# A nanobody against a clostridial SIS domain protein

A lone arginine marks one side of this site on a SIS domain-containing protein from Clostridium. The rest is mostly short helical stretches and an exposed β-strand edge.

Target sequence: MEIMKERDFYDVFELVEKADKNYVYGSGAVQKNAAKDLKRSMIFGNKLIYVIEGREETNIILDALSSKDIFFLLSLSGNNLFMNEFAQKLKEKDVKIISITQVGNNELASISDISLQFYTHPISVGENKTKLYSTTQFFLINQILLLKYLEYR

Starting nanobody: QVQLAESGGGLVQAGGSLRLSCAASGRIGSTDPMGWFRQAPGKERDFVAGIEWEGGTTYYADSVKGRFTITRDNYKNTLYLQMDSLKPEDTAVYYCKGNFDYPSDNLHLEVWGQGTLVTVSS

A model of the two together, with the target as the first chain:
């Protein structure tokens, strides 16, 4: 998180301000909560972000999207199959993508215009076949984005 | 703790069929995609098929499209892989993988089963 606190985020905020509409979608239950948290936080900065809740809504919204829109995509691994198919469709429409994932090489980061990454160290639980990840970092990044945005505007 | 247990593997002749099962037990959180992976001797573990918890959208590796069918039984918390038109190159240990979210705790679990061997003879 210290690396994210040092980042100036001008590239992110230039896209956010230039866009007609800002959207956010999360791949899993935690990421969906973080997407709602981003919307709620950015209202405090007078910036509306539209949360896309369900997978069927992603198909519906694609018809209305254009190169003037941007999408925040939240995925822990960055390798969720549905998320990455959606991201490819966004790319085909020249929609700008800002991804938030764990640190590492992942497909979502590689196709994103801006890739924000956080560190989460998995803990092996029981047998070596179960890994436990903290996902609190999504909410910490949301707070950093809000505070930096308030400084930017 | 969540555990995954695979079953249904065995020896089958080329052209035959098998159905694999993966039973999930323990404290089941909100689920993300569940799926099947396989590992042939000396190879890396490869994706085979996945199914989304919400909406039921299915995904298949190109090598199994049209031959394999993934389904789930939400009442039994069981994932199935129906494998038809089996080929010798389908020989592998098949693993079930689950992704379980606990949003009240801000935790994510990645869980694998122990694997079940499928051998396809020519």
């Amino acid at each position: 998180m210290e690396i994210m606190k040092e980042r100036d985020f001008y590239d992110v905020f230039e896209l956010v301000e230039k866009a007609d509409k800002n959207y956010v979608y999360g791949s899993g239950a935690v990421q969906k909560n973080a997407a709602k948290d981003l919307k709620r936080s950015m209202i405090f900065g007078n910036k509306l972000i539209y949360v896309i809740e369900g997978r069927e809504e992603t198909n519906i919204i694609l018809d209305a999207l254009s190169s003037k829109d941007i999408f925040f995509l939240l995925s822990l691994s960055g390798n969720n199959l549905f998320m990455n198919e959606f991201a490819q469709k966004l790319k085909e429409k020249d929609v700008k993508i800002i991804s938030i994932t764990q640190v590492g090489n992942n497909e979502l980061a590689s196709i994103s215009d801006i890739s924000l990454q956080f560190y989460t160290h998995p803990i092996s639980v029981g047998e070596n076949k179960t890994k436990l990840y903290s996902t609190t970092q999504f909410f910490l990044i949301n707070q950093i984005l809000l505070l930096k945005y308030l400084e930017y505007r | 703790q969540v555990q995954l247990a695979e079953s249904g593997g065995g020896l089958v002749q080329a052209g035959g069929s098998l159905r694999l099962s993966c039973a999930a037990s323990g404290r089941i959180g909100s689920t993300d995609p569940m799926g099947w992976f396989r590992q042939a001797p000396g190879k890396e573990r490869d994706f085979v098929a996945g199914i989304e918890w919400e909406g039921g959208t299915t995904y298949y590796a190109d090598s199994v499209k049209g031959r394999f069918t993934i389904t789930r039984d939400n009442y039994k918390n069981t994932l199935y892989l129906q494998m038809d038109s089996l080929k010798p190159e389908d020989t592998a240990v098949y693993y079930c993988k689950g992704n379980f979210d606990y949003p009240s705790d801000n935790l994510h679990l990645e869980v694998w089963g122990q694997g079940t061997l499928v051998t396809v003879s020519s």

Numbering runs sequentially along each chain, without an antibody scheme. All structures and binding outcomes here come from computation, and none has been measured.

Initially, the nanobody's CDR2 uses E52 to form a salt bridge with that arginine, R55, and Y59 to cover the target's L81 and F82. In CDR3, D101 and P103 meet the target's A29 and V30, while residues 106 to 110 hydrogen-bond along the strand from K131 to T135. Each candidate is made from, and compared with, the best design so far, the incumbent.

## The strand edge and CDR1

The first candidate carries L107→I in CDR3, and computed binding goes up. Both side chains rest on the target's L132, so the contacts do not explain the gain, although β-branched isoleucine generally suits an extended backbone. The mutation is kept.

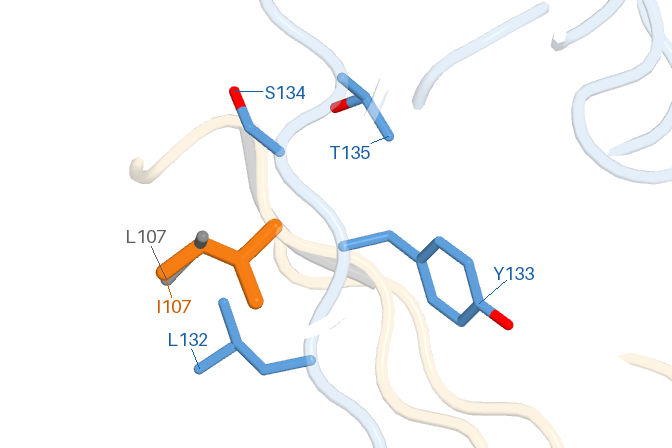
L107→I beside target residues L132 to T135, with the old side chain gray, the new one orange and the target blue. Here and below, any dashes link polar atoms that lie close in one sampled model; some don't hold up in repeat predictions, and the text doesn't count them.

With P33→N in CDR1 and V111→Q in CDR3, computed binding goes down sharply. The original residues only graze the target, at N80 and T130 respectively, and the candidate cannot be placed reliably. The polar replacements may disturb the nanobody's own loops, but their effects cannot be separated.

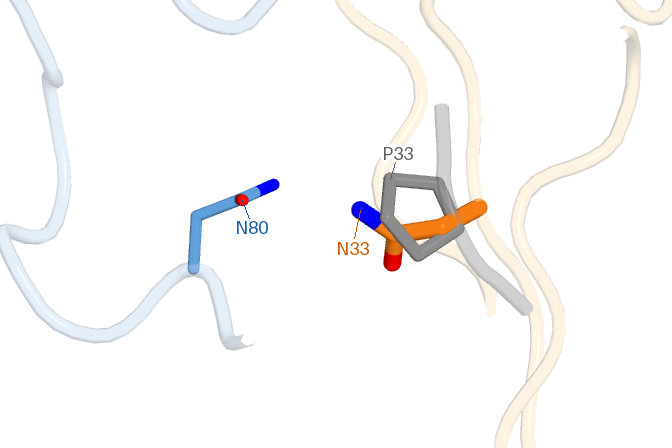
P33→N near the target's N80, overlaid on the incumbent's pose.

Pairing P33→F with L109→V in CDR3 gives a candidate that far outperforms the incumbent in silico. F33 makes no consistent target contact, and V109 keeps the leucine's packing on the target's L132 while letting go of T130. Elsewhere, the nanobody's E52 now packs on L81 and hydrogen-bonds to the backbone of L81 and F82, while its F47 leaves L81 and its Y59 leaves F82. This suggests that CDR2 settles differently, though neither mutation can be credited alone. Both are carried forward.

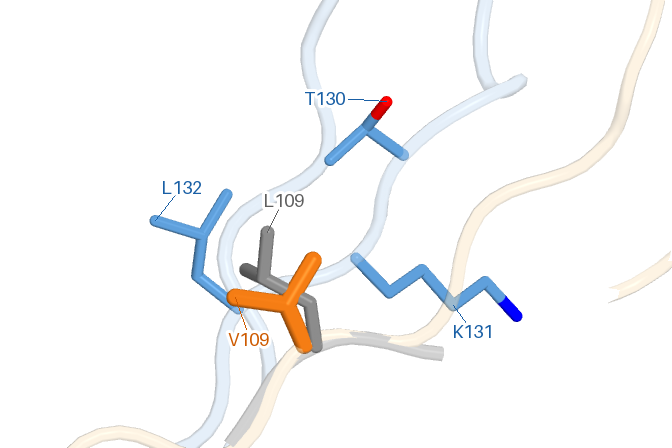
L109→V beside the target's T130, K131 and L132.

## The helices facing CDR3 and CDR2

D101→E in CDR3 is computed to be strongly unfavorable. The aspartate hydrogen-bonds to the backbone of the target's A29 and packs on V30, whereas glutamate only brushes Q31. In CDR2, E52 loses part of its hold on L81 and F82, and E54 loses a salt bridge to R55. The charge is unchanged, so the extra methylene probably fits poorly and shifts the wider interface. D101 stays.

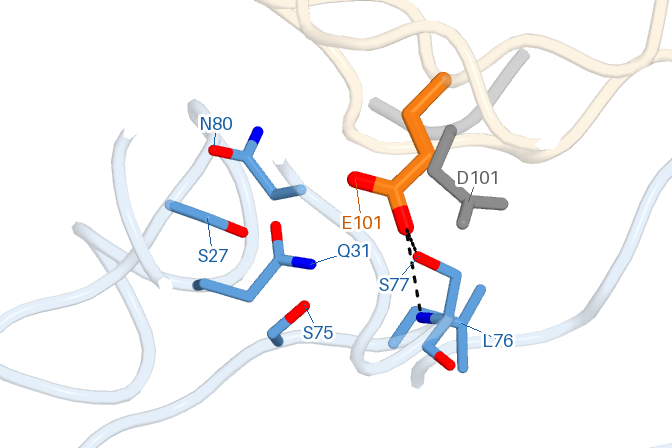
D101→E near the target's S27, Q31, L76 and N80, with the incumbent overlaid on the candidate's pose.

Y59→H in CDR2 leaves computed binding about where it was. The smaller ring still lies against the target's L81. The nanobody's E52 and T57 pick up contacts with N80 and R55 respectively, while its V109 slips off L132. The incumbent keeps its tyrosine.

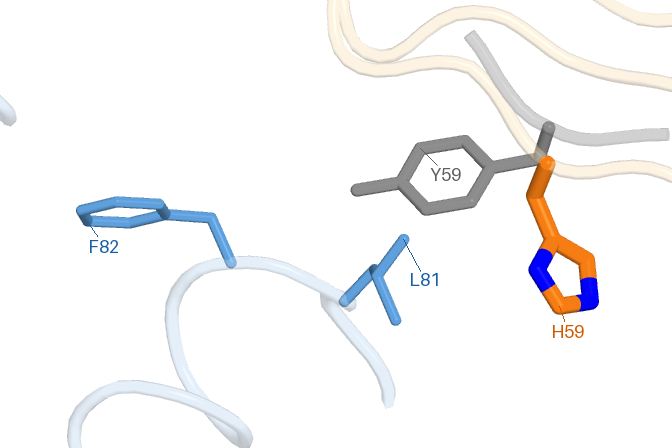
Y59→H beside the target's L81 and F82.

## Along the strand

N106→L in CDR3 is expected to reduce affinity. Leucine preserves the main-chain hydrogen bonds to the target's T135 and the packing on T136, and also reaches F139. Farther along, however, the nanobody's V109, E110 and W112 lose their packing on L132, Y133 and K129 respectively. A greasy side chain here may gain its contact at the expense of the fit along the strand, and N106 is retained.

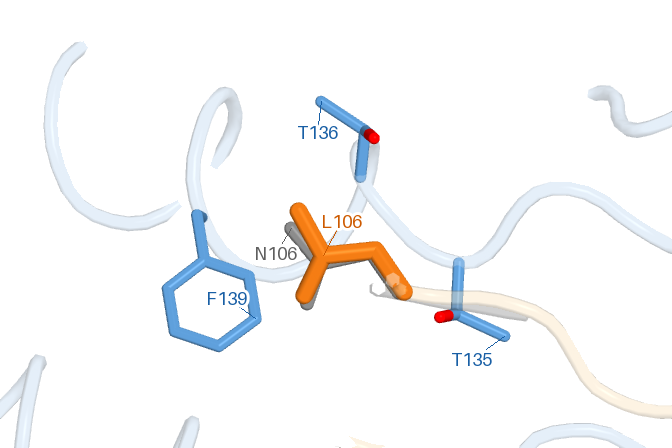
N106→L near the target's T135, T136 and F139.

The candidate combining I107→L and V109→T in CDR3 underperforms in silico and is dropped. Both incumbent residues pack on the target's L132, whereas their replacements only skim the strand, and the nanobody's W112 comes away from K129. Threonine has valine's shape but puts a hydroxyl beside a hydrophobic partner, a plausible cost that this pair alone cannot establish.

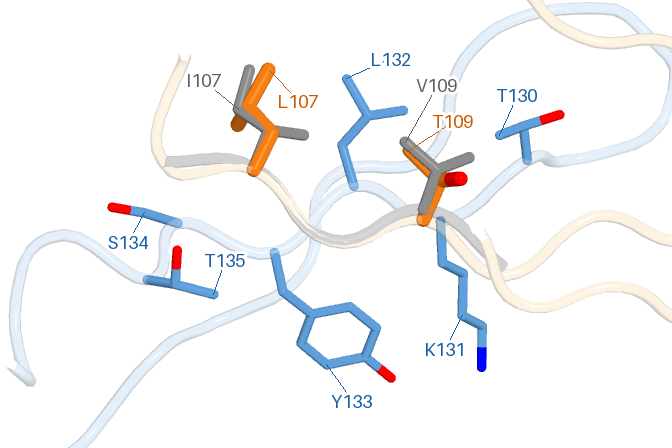
I107→L and V109→T along target residues T130 to T135.

N106→S together with V109→D, both in CDR3, is expected to reduce affinity severely. No dependable pose emerges, so the new contacts are unknown. Aspartate would bring a charge to where valine meets the target's L132, and serine offers less surface to T136. Either could contribute, and both are discarded.

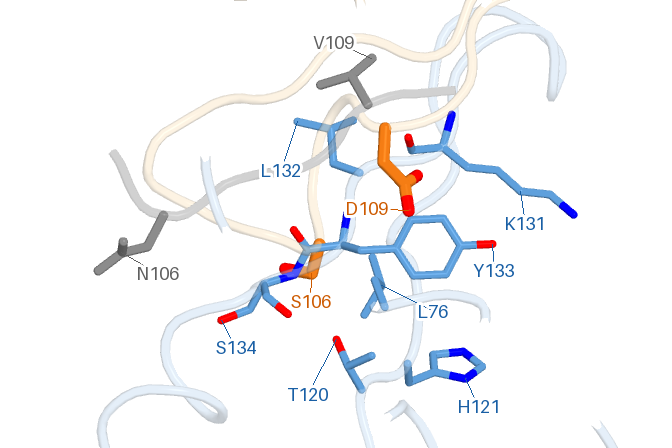
N106→S and V109→D overlaid on the incumbent's pose, near the target's L76 and K131 to S134.

## Around the target's R55

T57→Y in CDR2 is computed to be roughly neutral. Threonine hardly reaches the target's R55, while tyrosine packs against both R55 and F82. The nanobody's E54 loses its salt bridge to R55, so the new packing may simply offset that loss. The incumbent stands.

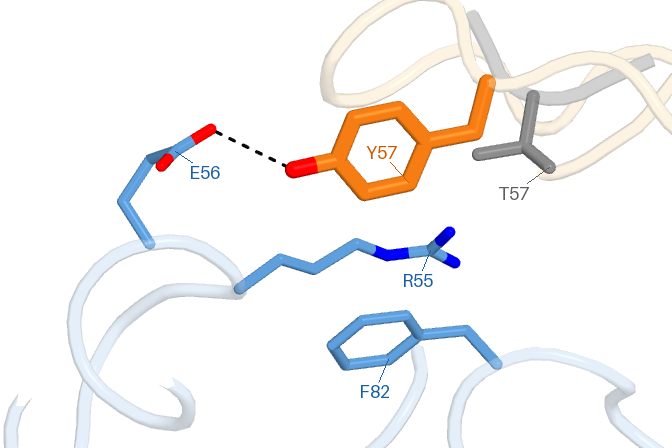
T57→Y beside the target's R55, E56 and F82.

For E54→M, also in CDR2, computed binding goes down. The glutamate forms salt bridges with the target's K32 and R55, and also hydrogen-bonds and packs with R55. Methionine finds no lasting contact, and the nanobody's E52 loses L81 and F82, although T57 gains a hydrogen bond to R55. A neutral side chain appears ill suited to this basic patch, so E54 remains.

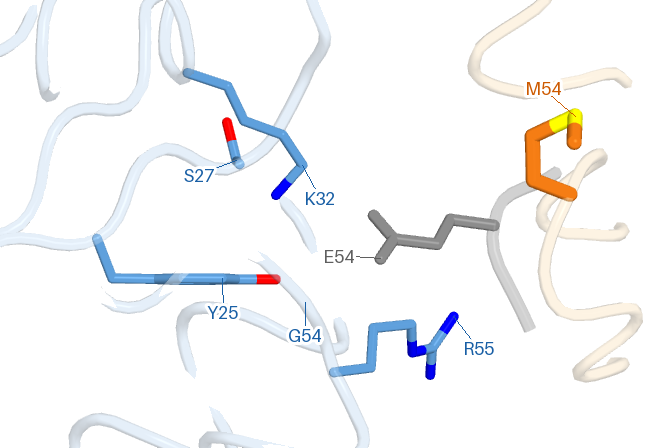
E54→M near the target's Y25, K32 and R55.

## CDR3 between strand and helix

I107→L by itself is expected to leave affinity essentially unchanged. Leucine makes only glancing contacts with the target's V30 and strand in place of isoleucine's packing on L132, while the nanobody's Q114 gains a hydrogen bond to K129. Isoleucine stays, but its early advantage seems to depend on context. The result also points to V109→T as the likelier liability in the earlier pair.

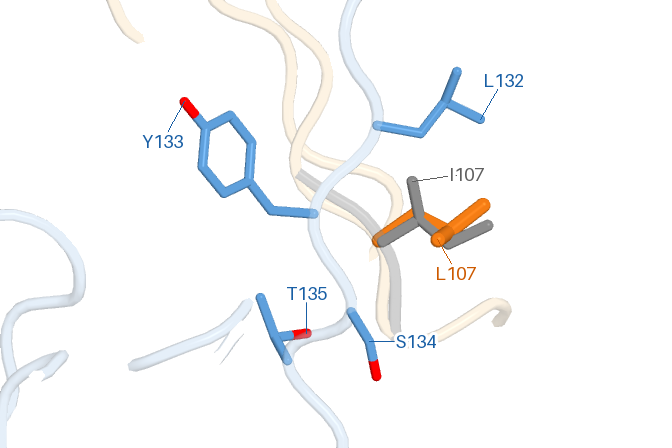
I107→L beside target residues L132 to T135.

Y102→W with P103→V, both in CDR3, performs on a par with the incumbent in silico. Tyrosine only grazes the target's V30, whereas tryptophan packs on L132, and valine sits more loosely than proline on A29 and V30. The nanobody also loses the D101 hydrogen bond to A29 and the packing of E110 and W112 on the strand. Gains and losses may cancel, and neither mutation is adopted.

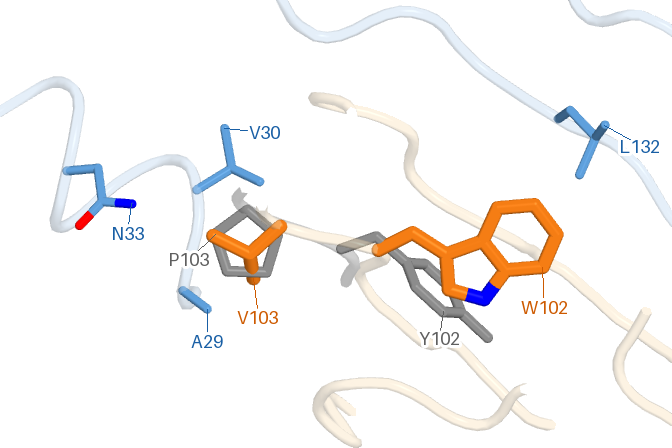
Y102→W and P103→V among the target's A29, V30, N33 and L132.

Combining E52→G in CDR2 with D101→W in CDR3 is computed to be highly unfavorable, and the pose becomes too uncertain to read. Glycine removes the carboxylate that engages the target's R55, L81 and F82, and tryptophan puts a bulky ring where aspartate meets A29. Either change could be responsible, and the incumbent holds.

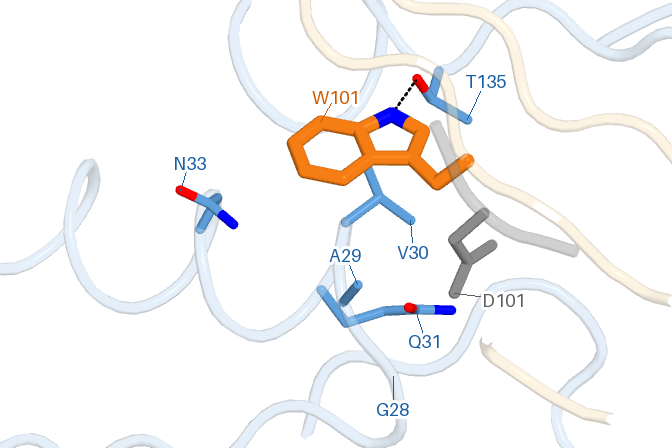
D101→W near target residues G28 to Q31, N33 and T135.

## The contact with the target's L81

Y59→G in CDR2 underperforms in silico. Glycine scarcely reaches the target's L81, and the nanobody's E52 loses its contacts with L81 and F82. New contacts from its F33 to L81 and T57 to R55 apparently fail to compensate. A side chain at 59 may help seat the whole loop, and tyrosine stays.

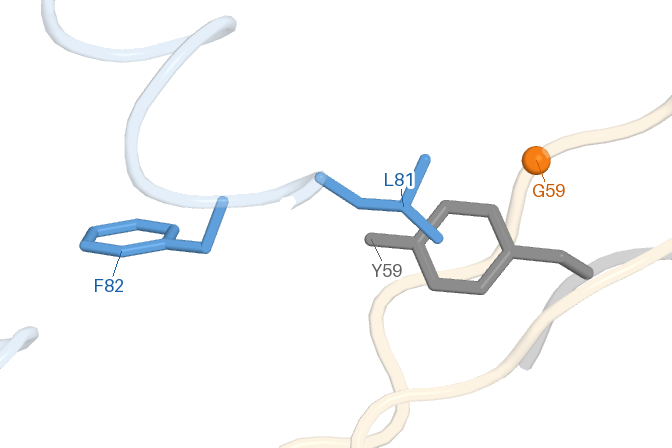
Y59→G beside the target's L81 and F82.

With Y59→R, computed binding shows no real change. Arginine packs on the target's L81, presumably through its aliphatic stem. As with histidine, the nanobody's E52 gains N80 and T57 gains R55, while CDR3 loses some strand packing, here on L132 and Y133. Position 59 seems to need reach more than aromaticity, and the incumbent is unchanged.

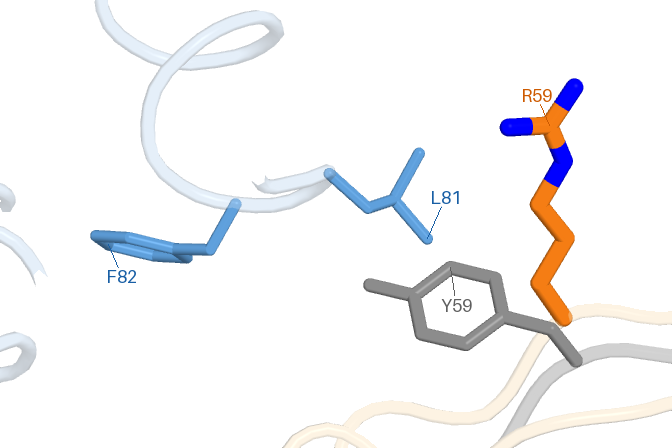
Y59→R beside the target's L81 and F82.

## What the target asks for

The best design carries P33→F, L107→I and L109→V. It far outperforms the starting nanobody in silico, and its interface is predicted with confidence.

Final sequence: QVQLAESGGGLVQAGGSLRLSCAASGRIGSTDFMGWFRQAPGKERDFVAGIEWEGGTTYYADSVKGRFTITRDNYKNTLYLQMDSLKPEDTAVYYCKGNFDYPSDNIHVEVWGQGTLVTVSS

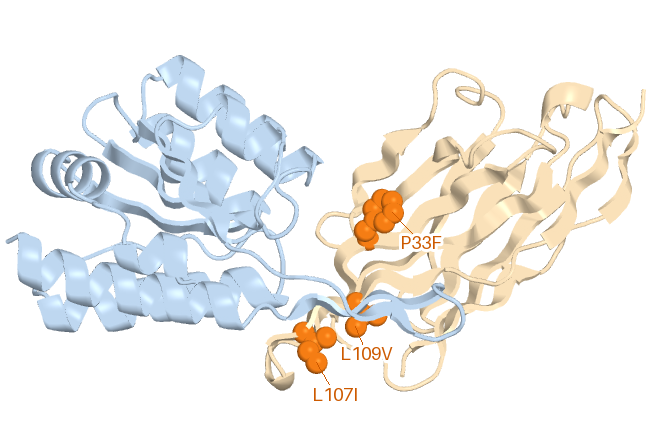
The final complex, with the target pale blue, the nanobody pale orange and the side chains that differ from the start as orange spheres.

The predictions favor a CDR3 that pairs with the target's strand through the backbone of N106, H108, E110 and the adjoining framework residue W112. They favor aliphatic side chains at nanobody positions 107 and 109 against the target's L132, asparagine over leucine at 106, and a short aspartate at 101 beside the target's A29 and V30. Phenylalanine at 33 belongs to the best combination, though its own contribution is unresolved.

In CDR2, they favor keeping E52 and E54 facing the target's R55, with E54 also reaching K32. Position 59 needs enough side chain to cover the target's L81, and tyrosine, histidine and arginine all serve.

The modelled results argue against lengthening 101, removing the acid at 54 or stripping 59 to glycine, and, less certainly, against polar residues at 109. Extra hydrophobic contact brings no predicted gain in the candidates where it displaces existing salt bridges or strand packing.